The target is Immunity protein 50 from Pseudomonas, possibly a single domain of it: MKYWNELDGSTLLNKIFSKPIKIGKIALFSLRIENDQPSINLGFDIPEFPDILPEKWKNKGYNTCRIGITCNEISNLKIHNLPTHEIFALEIKNENTHFKLEAKSKSAIMTFSAKFVSLNGPSVYINGPDDYYF

The starting binder is a nanobody, numbered sequentially along its chain: QVQLVESGGGLVQAGGSLRLSCAASGSTEDIIQMGWYRQAPGKQRELVAAIPNSGVTNYGDFVKGRFTISRGNAKNTVYLQMNSLSVEDTAVYYCAAREFARARRNRIYWGQGTQVTVSS

Here is the predicted structure of the unmutated complex.
Amino acid sequence: MKYWNELDGSTLLNKIFSKPIKIGKIALFSLRIENDQPSINLGFDIPEFPDILPEKWKNKGYNTCRIGITCNEISNLKIHNLPTHEIFALEIKNENTHFKLEAKSKSAIMTFSAKFVSLNGPSVYINGPDDYYF
Amino acid sequence: QVQLVESGGGLVQAGGSLRLSCAASGSTEDIIQMGWYRQAPGKQRELVAAIPNSGVTNYGDFVKGRFTISRGNAKNTVYLQMNSLSVEDTAVYYCAAREFARARRNRIYWGQGTQVTVSS
């Protein structure tokens, strides 16, 4: 799987980006594991920013795009380290009957299988010092 | 570490044009936006133009279509074409680059600045 646009729930993503957005680097800020469902929810920033802005997002100074994924019917969860400040490289492999996910950083790796993966968001916000419009 | 080197500043008469260049070097693989800021004496630094790797270019309101930001063939170089210059555009122009980072760890690199002086 190459693109975020291939996931279920990507309707808004497809409208606000003129080109497909590759799955790759993520700035992870949320990991939620629901062992009883079982599910994993990831929340993160991506390096890309929308180039087809909805009117309500124009002229607001937004500079950062965040999305997430909801992974259902997960299995084989392995986590080695969980740093709070490292960028992860995410890969999602479609194995026809399920997905295999790998999030890897300098010091950490998380792997699991999921039967369903869906995209959450996108949304936009301002990330940075208050004295910059960047 | 990212270093930014500006060039192309100088003295120009009102109504004239200048083209500024900025080259980024070092560890540039995580740079996701480049742009230009300016600072006139006694004023705060203000955005002139920003060009993300993916997304919409932005201009300061005072630009009013007179300036155009663009990228070179290598994504580590940006240009600012400045047309119809007036004395109010006199300032030091700084190149800036934004690094992709975790939330609340945004890093911005700055060049040394290049002087633009517009005479009447």
């Amino acid at each position: 799987m190459k693109y975020w646009n291939e996931l279920d729930g990507s309707t808004l993503l497809n409208k606000i980006f003129s080109k497909p957005i590759k799955i790759g680097k993520i700035a992870l800020f949320s990991l939620r594991i629901e062992n009883d469902q079982p599910s994993i929810n990831l929340g993160f920033d991506i390096p890309e920013f929308p180039d087809i802005l909805p009117e309500k997002w124009k002229n607001k100074g937004y500079n950062t795009c965040r999305i997430g994924i909801t992974c259902n019917e997960i299995s084989n969860l392995k986590i080695h380290n969980l740093p709070t400040h490292e960028i992860f490289a995410l890969e999602i492999k479609n194995e026809n009957t399920h997905f295999k996910l790998e999030a890897k950083s300098k010091s950490a790796i998380m792997t699991f299988s999921a039967k369903f993966v869906s995209l959450n968001g996108p949304s936009v916000y301002i990330n940075g010092p208050d004295d910059y419009y960047f | 570490q990212v270093q930014l080197v500006e060039s192309g500043g100088g003295l120009v008469q009102a109504g004239g044009s200048l083209r500024l260049s900025c080259a980024a070097s070092g560890s540039t693989e995580d740079i996701i936006q480049m742009g230009w800021y300016r600072q006139a004496p006694g004023k705060q630094r203000e955005l002139v133009a920003a060009i993300p790797n993916s997304g919409v270019t932005n201009y300061g309101d005072f630009v009013k279509g007179r300036f155009t930001i663009s990228r070179g063939n290598a994504k580590n170089t940006v240009y600012l074409q400045m047309n119809s210059l007036s004395v109010e555009d006199t300032a030091v122009y700084y190149c800036a680059a934004r690094e992709f980072a975790r939330a609340r760890r945004n890093r911005i690199y700055w060049g040394q600045g290049t002087q633009v002086t517009v005479s009447s």

All structures and outcomes here are computed predictions, and none has been measured.

The first mutant puts tyrosine in place of Ala96, a binder CDR3 residue that rests against target Phe134. This mutation is predicted to weaken the interaction, so the starting design remains the baseline. No reliable pose emerges, but a phenol ring may simply need more room than the methyl group it replaces.

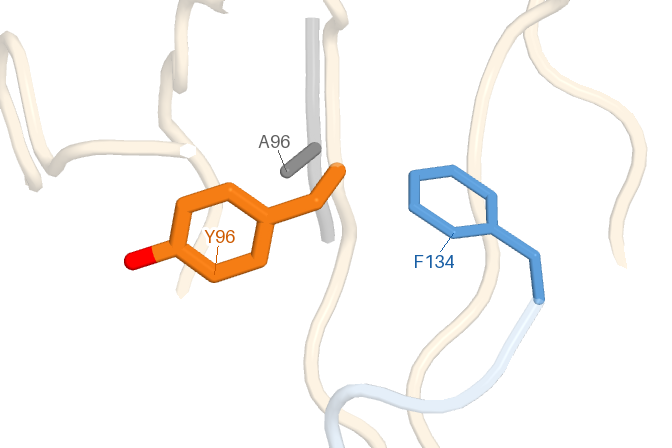
Tyrosine (orange) in place of Ala96 (gray), with target Phe134 (blue). Dashes in these pictures mark polar contacts in a single prediction; the description keeps to bonds found in a majority of the models.

Next come leucine in place of Arg98 and glutamate in place of Arg104, both in CDR3. Arg98 hydrogen-bonds to the target's Asn63 backbone and Thr64 and touches its Phe134, while the Arg104 backbone bonds to target Asn127. The sequence containing both is expected to bind more loosely and is dropped. Without a dependable structure, the loss cannot be traced to either mutation.

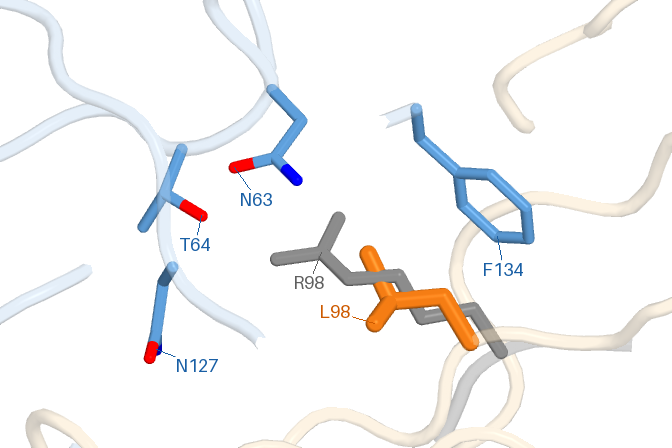
Leucine in place of Arg98, with target Asn63, Thr64, Asn127 and Phe134.

Another mutant combines lysine in place of Ile32 and tryptophan in place of Gln33, both in CDR1, with phenylalanine in place of Arg98. Ile32 touches target Pro47, while Gln33 and Arg98 share target Phe134. The computed verdict is strongly detrimental, and the baseline stands. The pose is uncertain; two new rings might crowd Phe134, or lysine might suit the nonpolar proline poorly.

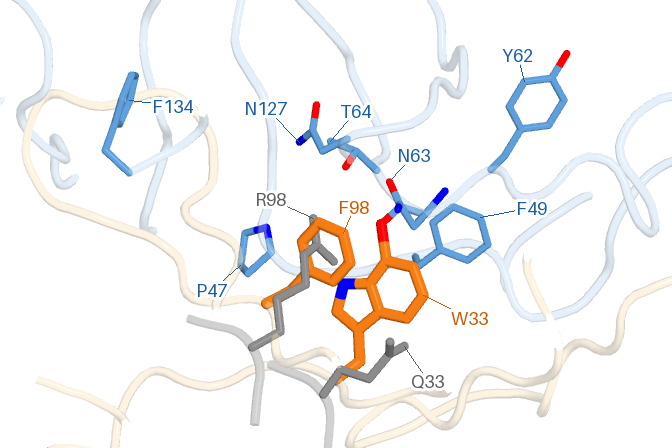
Phenylalanine in place of Arg98 and tryptophan in place of Gln33, with target residues including Pro47, Asn63 and Phe134.

Leucine in place of Arg98 returns alongside alanine in place of Arg102, a CDR3 residue lying against target Ala27 and His85. The pair leaves the predicted interaction about the same and is not adopted. Leu98 loses the hydrogen bonds but still touches target Asn63 and Phe134, and Ala102 keeps the His85 contact. Binder Asn106 gains a hydrogen bond to target Thr64, which may compensate. Neither arginine appears essential here.

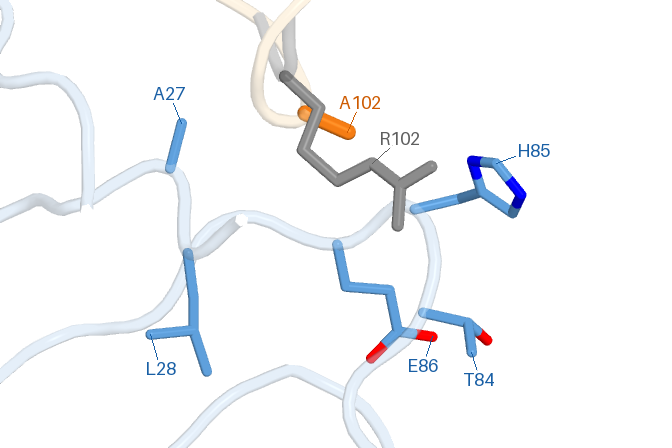
Alanine in place of Arg102, with target residues including Ala27, His85 and Glu86.

The following mutant has leucine in place of Val56 in CDR2 and asparagine in place of Phe100 in CDR3. Val56 touches target Asp51, and Phe100 nestles among target Lys25, Ile26, Ala27, Asp45, Ile46, Pro47 and Ile87. This sequence is predicted to bind far more loosely and is discarded. It yields no trustworthy pose. Trading an aromatic ring for a small amide in a largely nonpolar pocket is the likelier cause, though that mutation is not isolated.

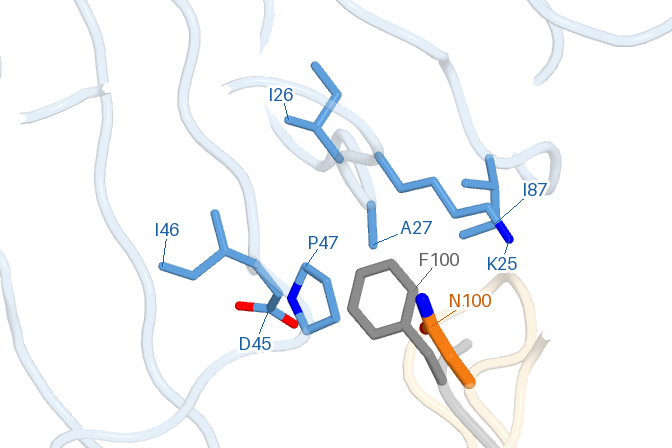
Asparagine in place of Phe100, laid onto the baseline pose, with target residues including Ile26, Ile46, Pro47 and Ile87.

Leucine in place of Ala96 and threonine in place of Arg98 change two neighbours of target Phe134 at once. The modelled effect is severely detrimental, so neither is kept. The binder cannot be placed with confidence. Extra bulk at position 96 would fit the tyrosine result, but the short, branched threonine may also contribute.

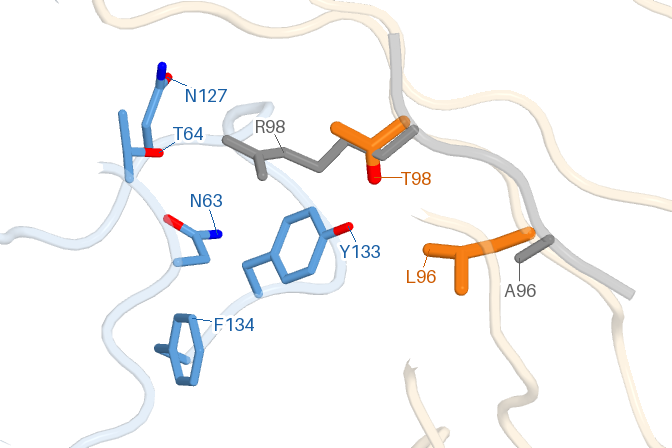
Threonine in place of Arg98 and leucine in place of Ala96, with target residues including Asn63, Thr64 and Phe134.

Two CDR2 mutations, leucine in place of Pro52 and asparagine in place of Ser54, now accompany glutamate in place of Arg104. Pro52 has no consistent partner, Ser54 grazes target Glu48 and Phe49, and Arg104 has its backbone bond to target Asn127. Together they greatly strengthen the predicted interaction, and all three enter the baseline. Leu52 settles against target Phe49 and Asn63. Asn54 hydrogen-bonds to the target backbone at Phe49 and Pro50, and Glu104 bonds to target His85. Fuller engagement of CDR2 plausibly helps, although no single mutation can take the credit.

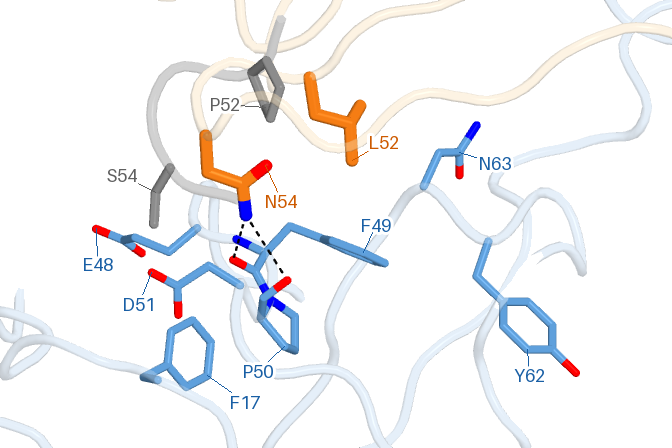
Asparagine in place of Ser54 and leucine in place of Pro52, with target residues including Phe49, Pro50, Asp51 and Asn63.

On this baseline, leucine in place of Arg98 is tried alone, replacing a side chain still bonded to target Asn63 and Thr64. The mutant is expected to bind about as tightly, and arginine stays. The pose shifts: Leu98 only brushes the target, while binder Asn58 and Arg102 gain hydrogen bonds to target Gly61 and Asn127, respectively. The interface again seems able to rearrange around this leucine.

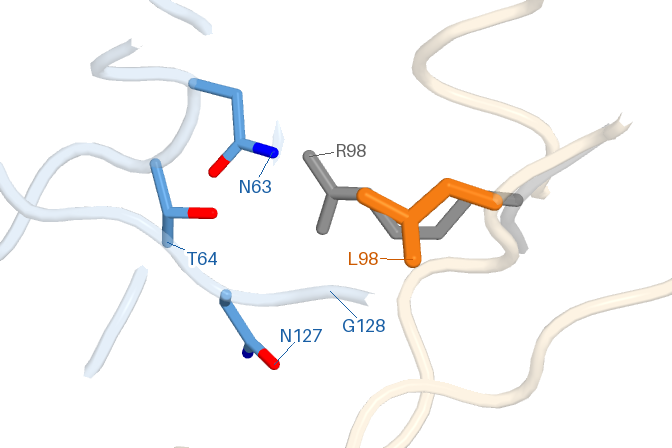
Leucine in place of Arg98, with target Asn63, Thr64, Asn127 and Gly128.

Histidine in place of Gln33 alters a CDR1 residue that now only skims target Asn63. It weakens the predicted interaction and is set aside. His33 hydrogen-bonds to the Asn63 backbone, but binder Arg98 loses its own bond there and binder Leu52 loses touch with Asn63. The ring may gain its contact at its neighbours' expense.

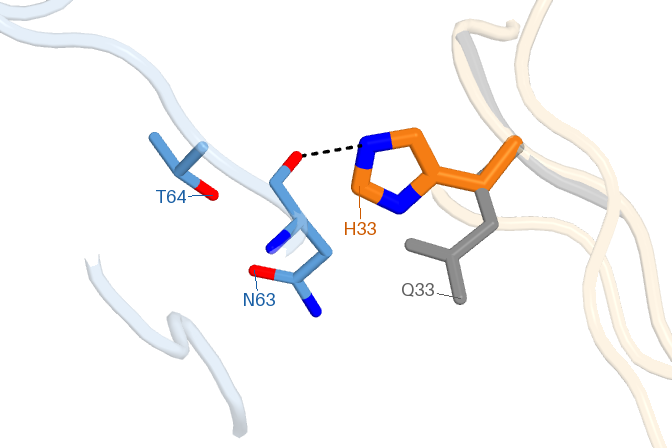
Histidine in place of Gln33, with target Asn63 and Thr64.

The next pair is valine in place of Ile32, which touches target Pro47, and aspartate in place of Asn106, a CDR3 residue now in marginal contact with target Asn127. This sequence is predicted to bind more tightly and becomes the baseline. Val32 retains the proline contact, and Asp106 bonds to Asn127 through both backbone and side chain. Nearby, binder Glu104 gains a salt bridge with target Arg66 and a backbone bond to target Tyr125. A better-seated CDR3 is a reasonable explanation, but the two mutations are not tested separately.

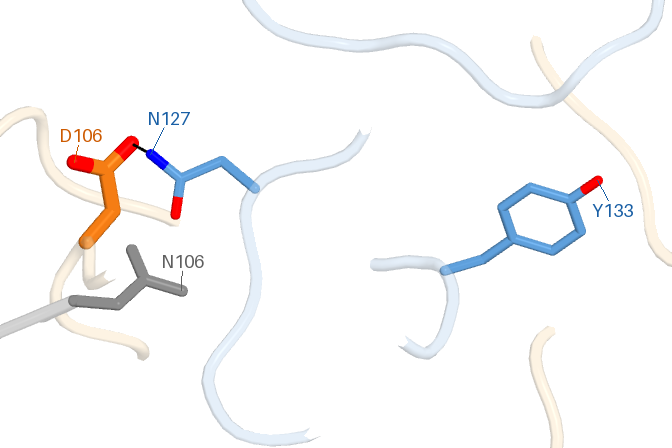
Aspartate in place of Asn106, with target Asn127 and Tyr133.

Three CDR3 mutations follow: tyrosine in place of Arg98, tyrosine in place of Phe100 and isoleucine in place of Arg105. Arg98 bonds to target Asn63 and Thr64, Phe100 fills its pocket, and the Arg105 backbone bonds to target Asn127. The computed verdict is heavily detrimental, leaving the baseline unchanged. No credible pose shows why. Burying a hydroxyl among the pocket's isoleucines could be costly, as could either other change.

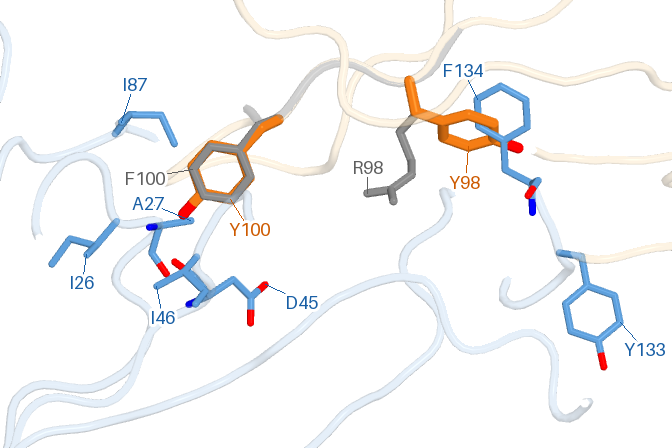
Tyrosines in place of Phe100 and Arg98, laid onto the baseline pose, with target residues including Ile26, Ile46, Ile87 and Phe134.

Tyrosine in place of Ile108 changes a CDR3 residue that leans on target Pro129. The mutation strengthens the modelled interaction and is carried forward. Tyr108 lies along target Gly128 and Pro129 and hydrogen-bonds to the target's Asn127 backbone, while binder framework residues Arg45 and Tyr94 gain contact with target Phe134. A flat ring with a polar tip probably suits this loop, where glycine leaves the backbone accessible.

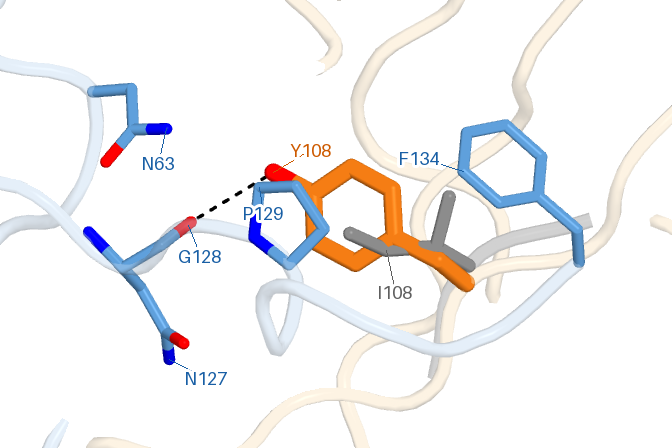
Tyrosine in place of Ile108, with target residues including Asn127, Gly128 and Pro129.

Threonine in place of Gln33 shortens a side chain that, in this baseline, hydrogen-bonds to target Asn63. The mutant is expected to bind much more loosely, so glutamine stays. The pose moves, and target Phe134 meets binder Thr33, Tyr37, Leu47 and Ala50 while parting from binder Arg45. Threonine may be too short to reach Asn63, and the new packing apparently does not repay what is lost.

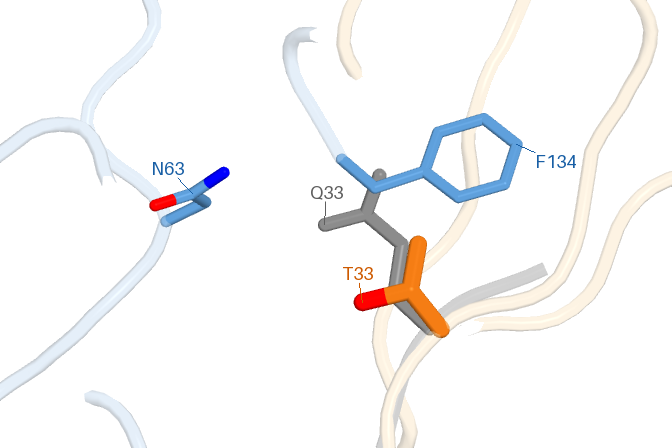
Threonine in place of Gln33, with target Asn63 and Phe134.

Another mutant carries tyrosine in place of Asp30 in CDR1 and phenylalanine in place of Leu52. Asp30 forms a salt bridge with target Lys25, and Leu52 contacts target Phe49 and Asn63. The predicted effect is sharply detrimental, and the baseline holds. Tyr30 touches the lysine without pairing its charge. Phe52 keeps leucine's partners, but binder Gln33 loses its bond to Asn63 and binder Val56 leaves Phe49. The missing salt bridge, crowding by the larger ring, or both may be responsible.

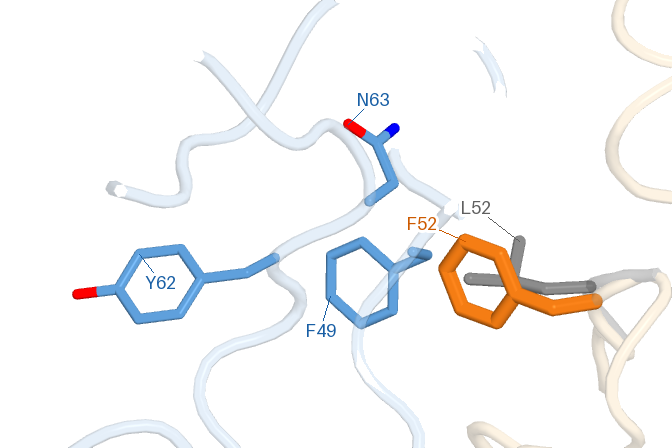
Phenylalanine in place of Leu52, with target Phe49, Tyr62 and Asn63.

Leucine in place of Arg102 is paired with alanine in place of Tyr108. Arg102 now hydrogen-bonds to target His85, and Tyr108 covers the target loop from Asn127 to Pro129. These mutations greatly weaken the predicted interaction and are not kept. Leu102 touches target His85, Glu86 and Ile87 without the hydrogen bond, while Ala108 makes no lasting contact. Since an earlier baseline tolerates alanine at 102, losing the tyrosine is the more probable cause.

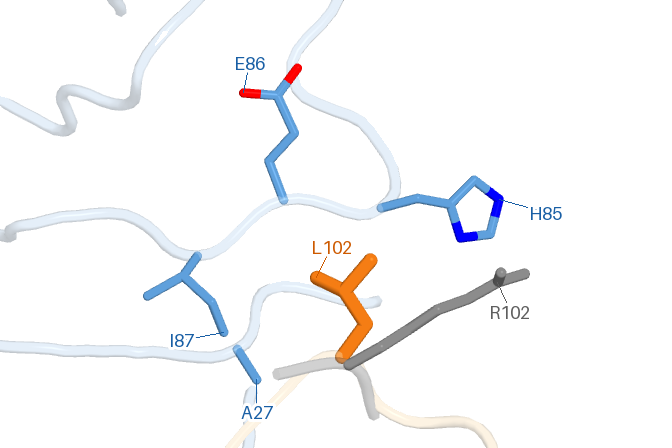
Leucine in place of Arg102, with target Ala27, His85, Glu86 and Ile87.

The best design carries Val32, Leu52, Asn54, Glu104, Asp106 and Tyr108. It has a confidently modelled interface and is predicted to bind far better than the start.

Its sequence is: QVQLVESGGGLVQAGGSLRLSCAASGSTEDIVQMGWYRQAPGKQRELVAAILNNGVTNYGDFVKGRFTISRGNAKNTVYLQMNSLSVEDTAVYYCAAREFARAERDRYYWGQGTQVTVSS

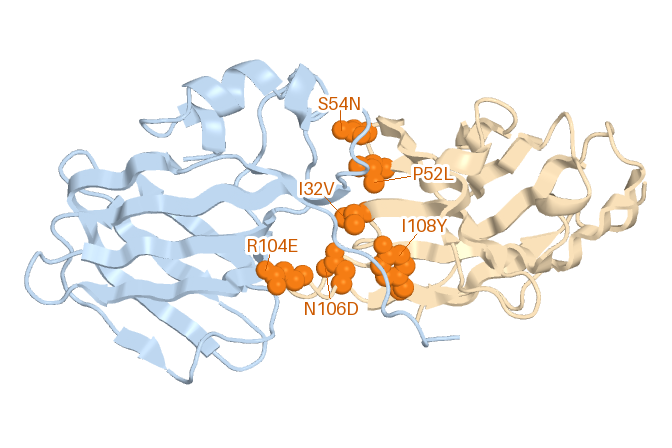
The whole final complex, with the target pale blue, the binder pale orange and side chains that differ from the start as orange spheres.

The predictions favor a binder that keeps Phe100 in the pocket around target Ile26, Ile46 and Ile87, and lays Tyr108 along target Asn127 to Pro129. That tyrosine is the only gain isolated by a single mutation. As parts of combined changes, they also favor aliphatic Leu52 and hydrogen-bonding Asn54 beside target Phe49, and acidic Glu104 and Asp106 facing target Arg66 and Asn127. Binder Gln33 is preferred over histidine or threonine beside target Asn63, and binder Asp30 seems worth keeping opposite target Lys25. Position 98 accepts leucine in some settings, without benefit. The changes to avoid, though mostly seen in combinations, are bulk at binder position 96, added polarity at 100, aromatic rings at 30 and 52 together, and a small side chain at 108.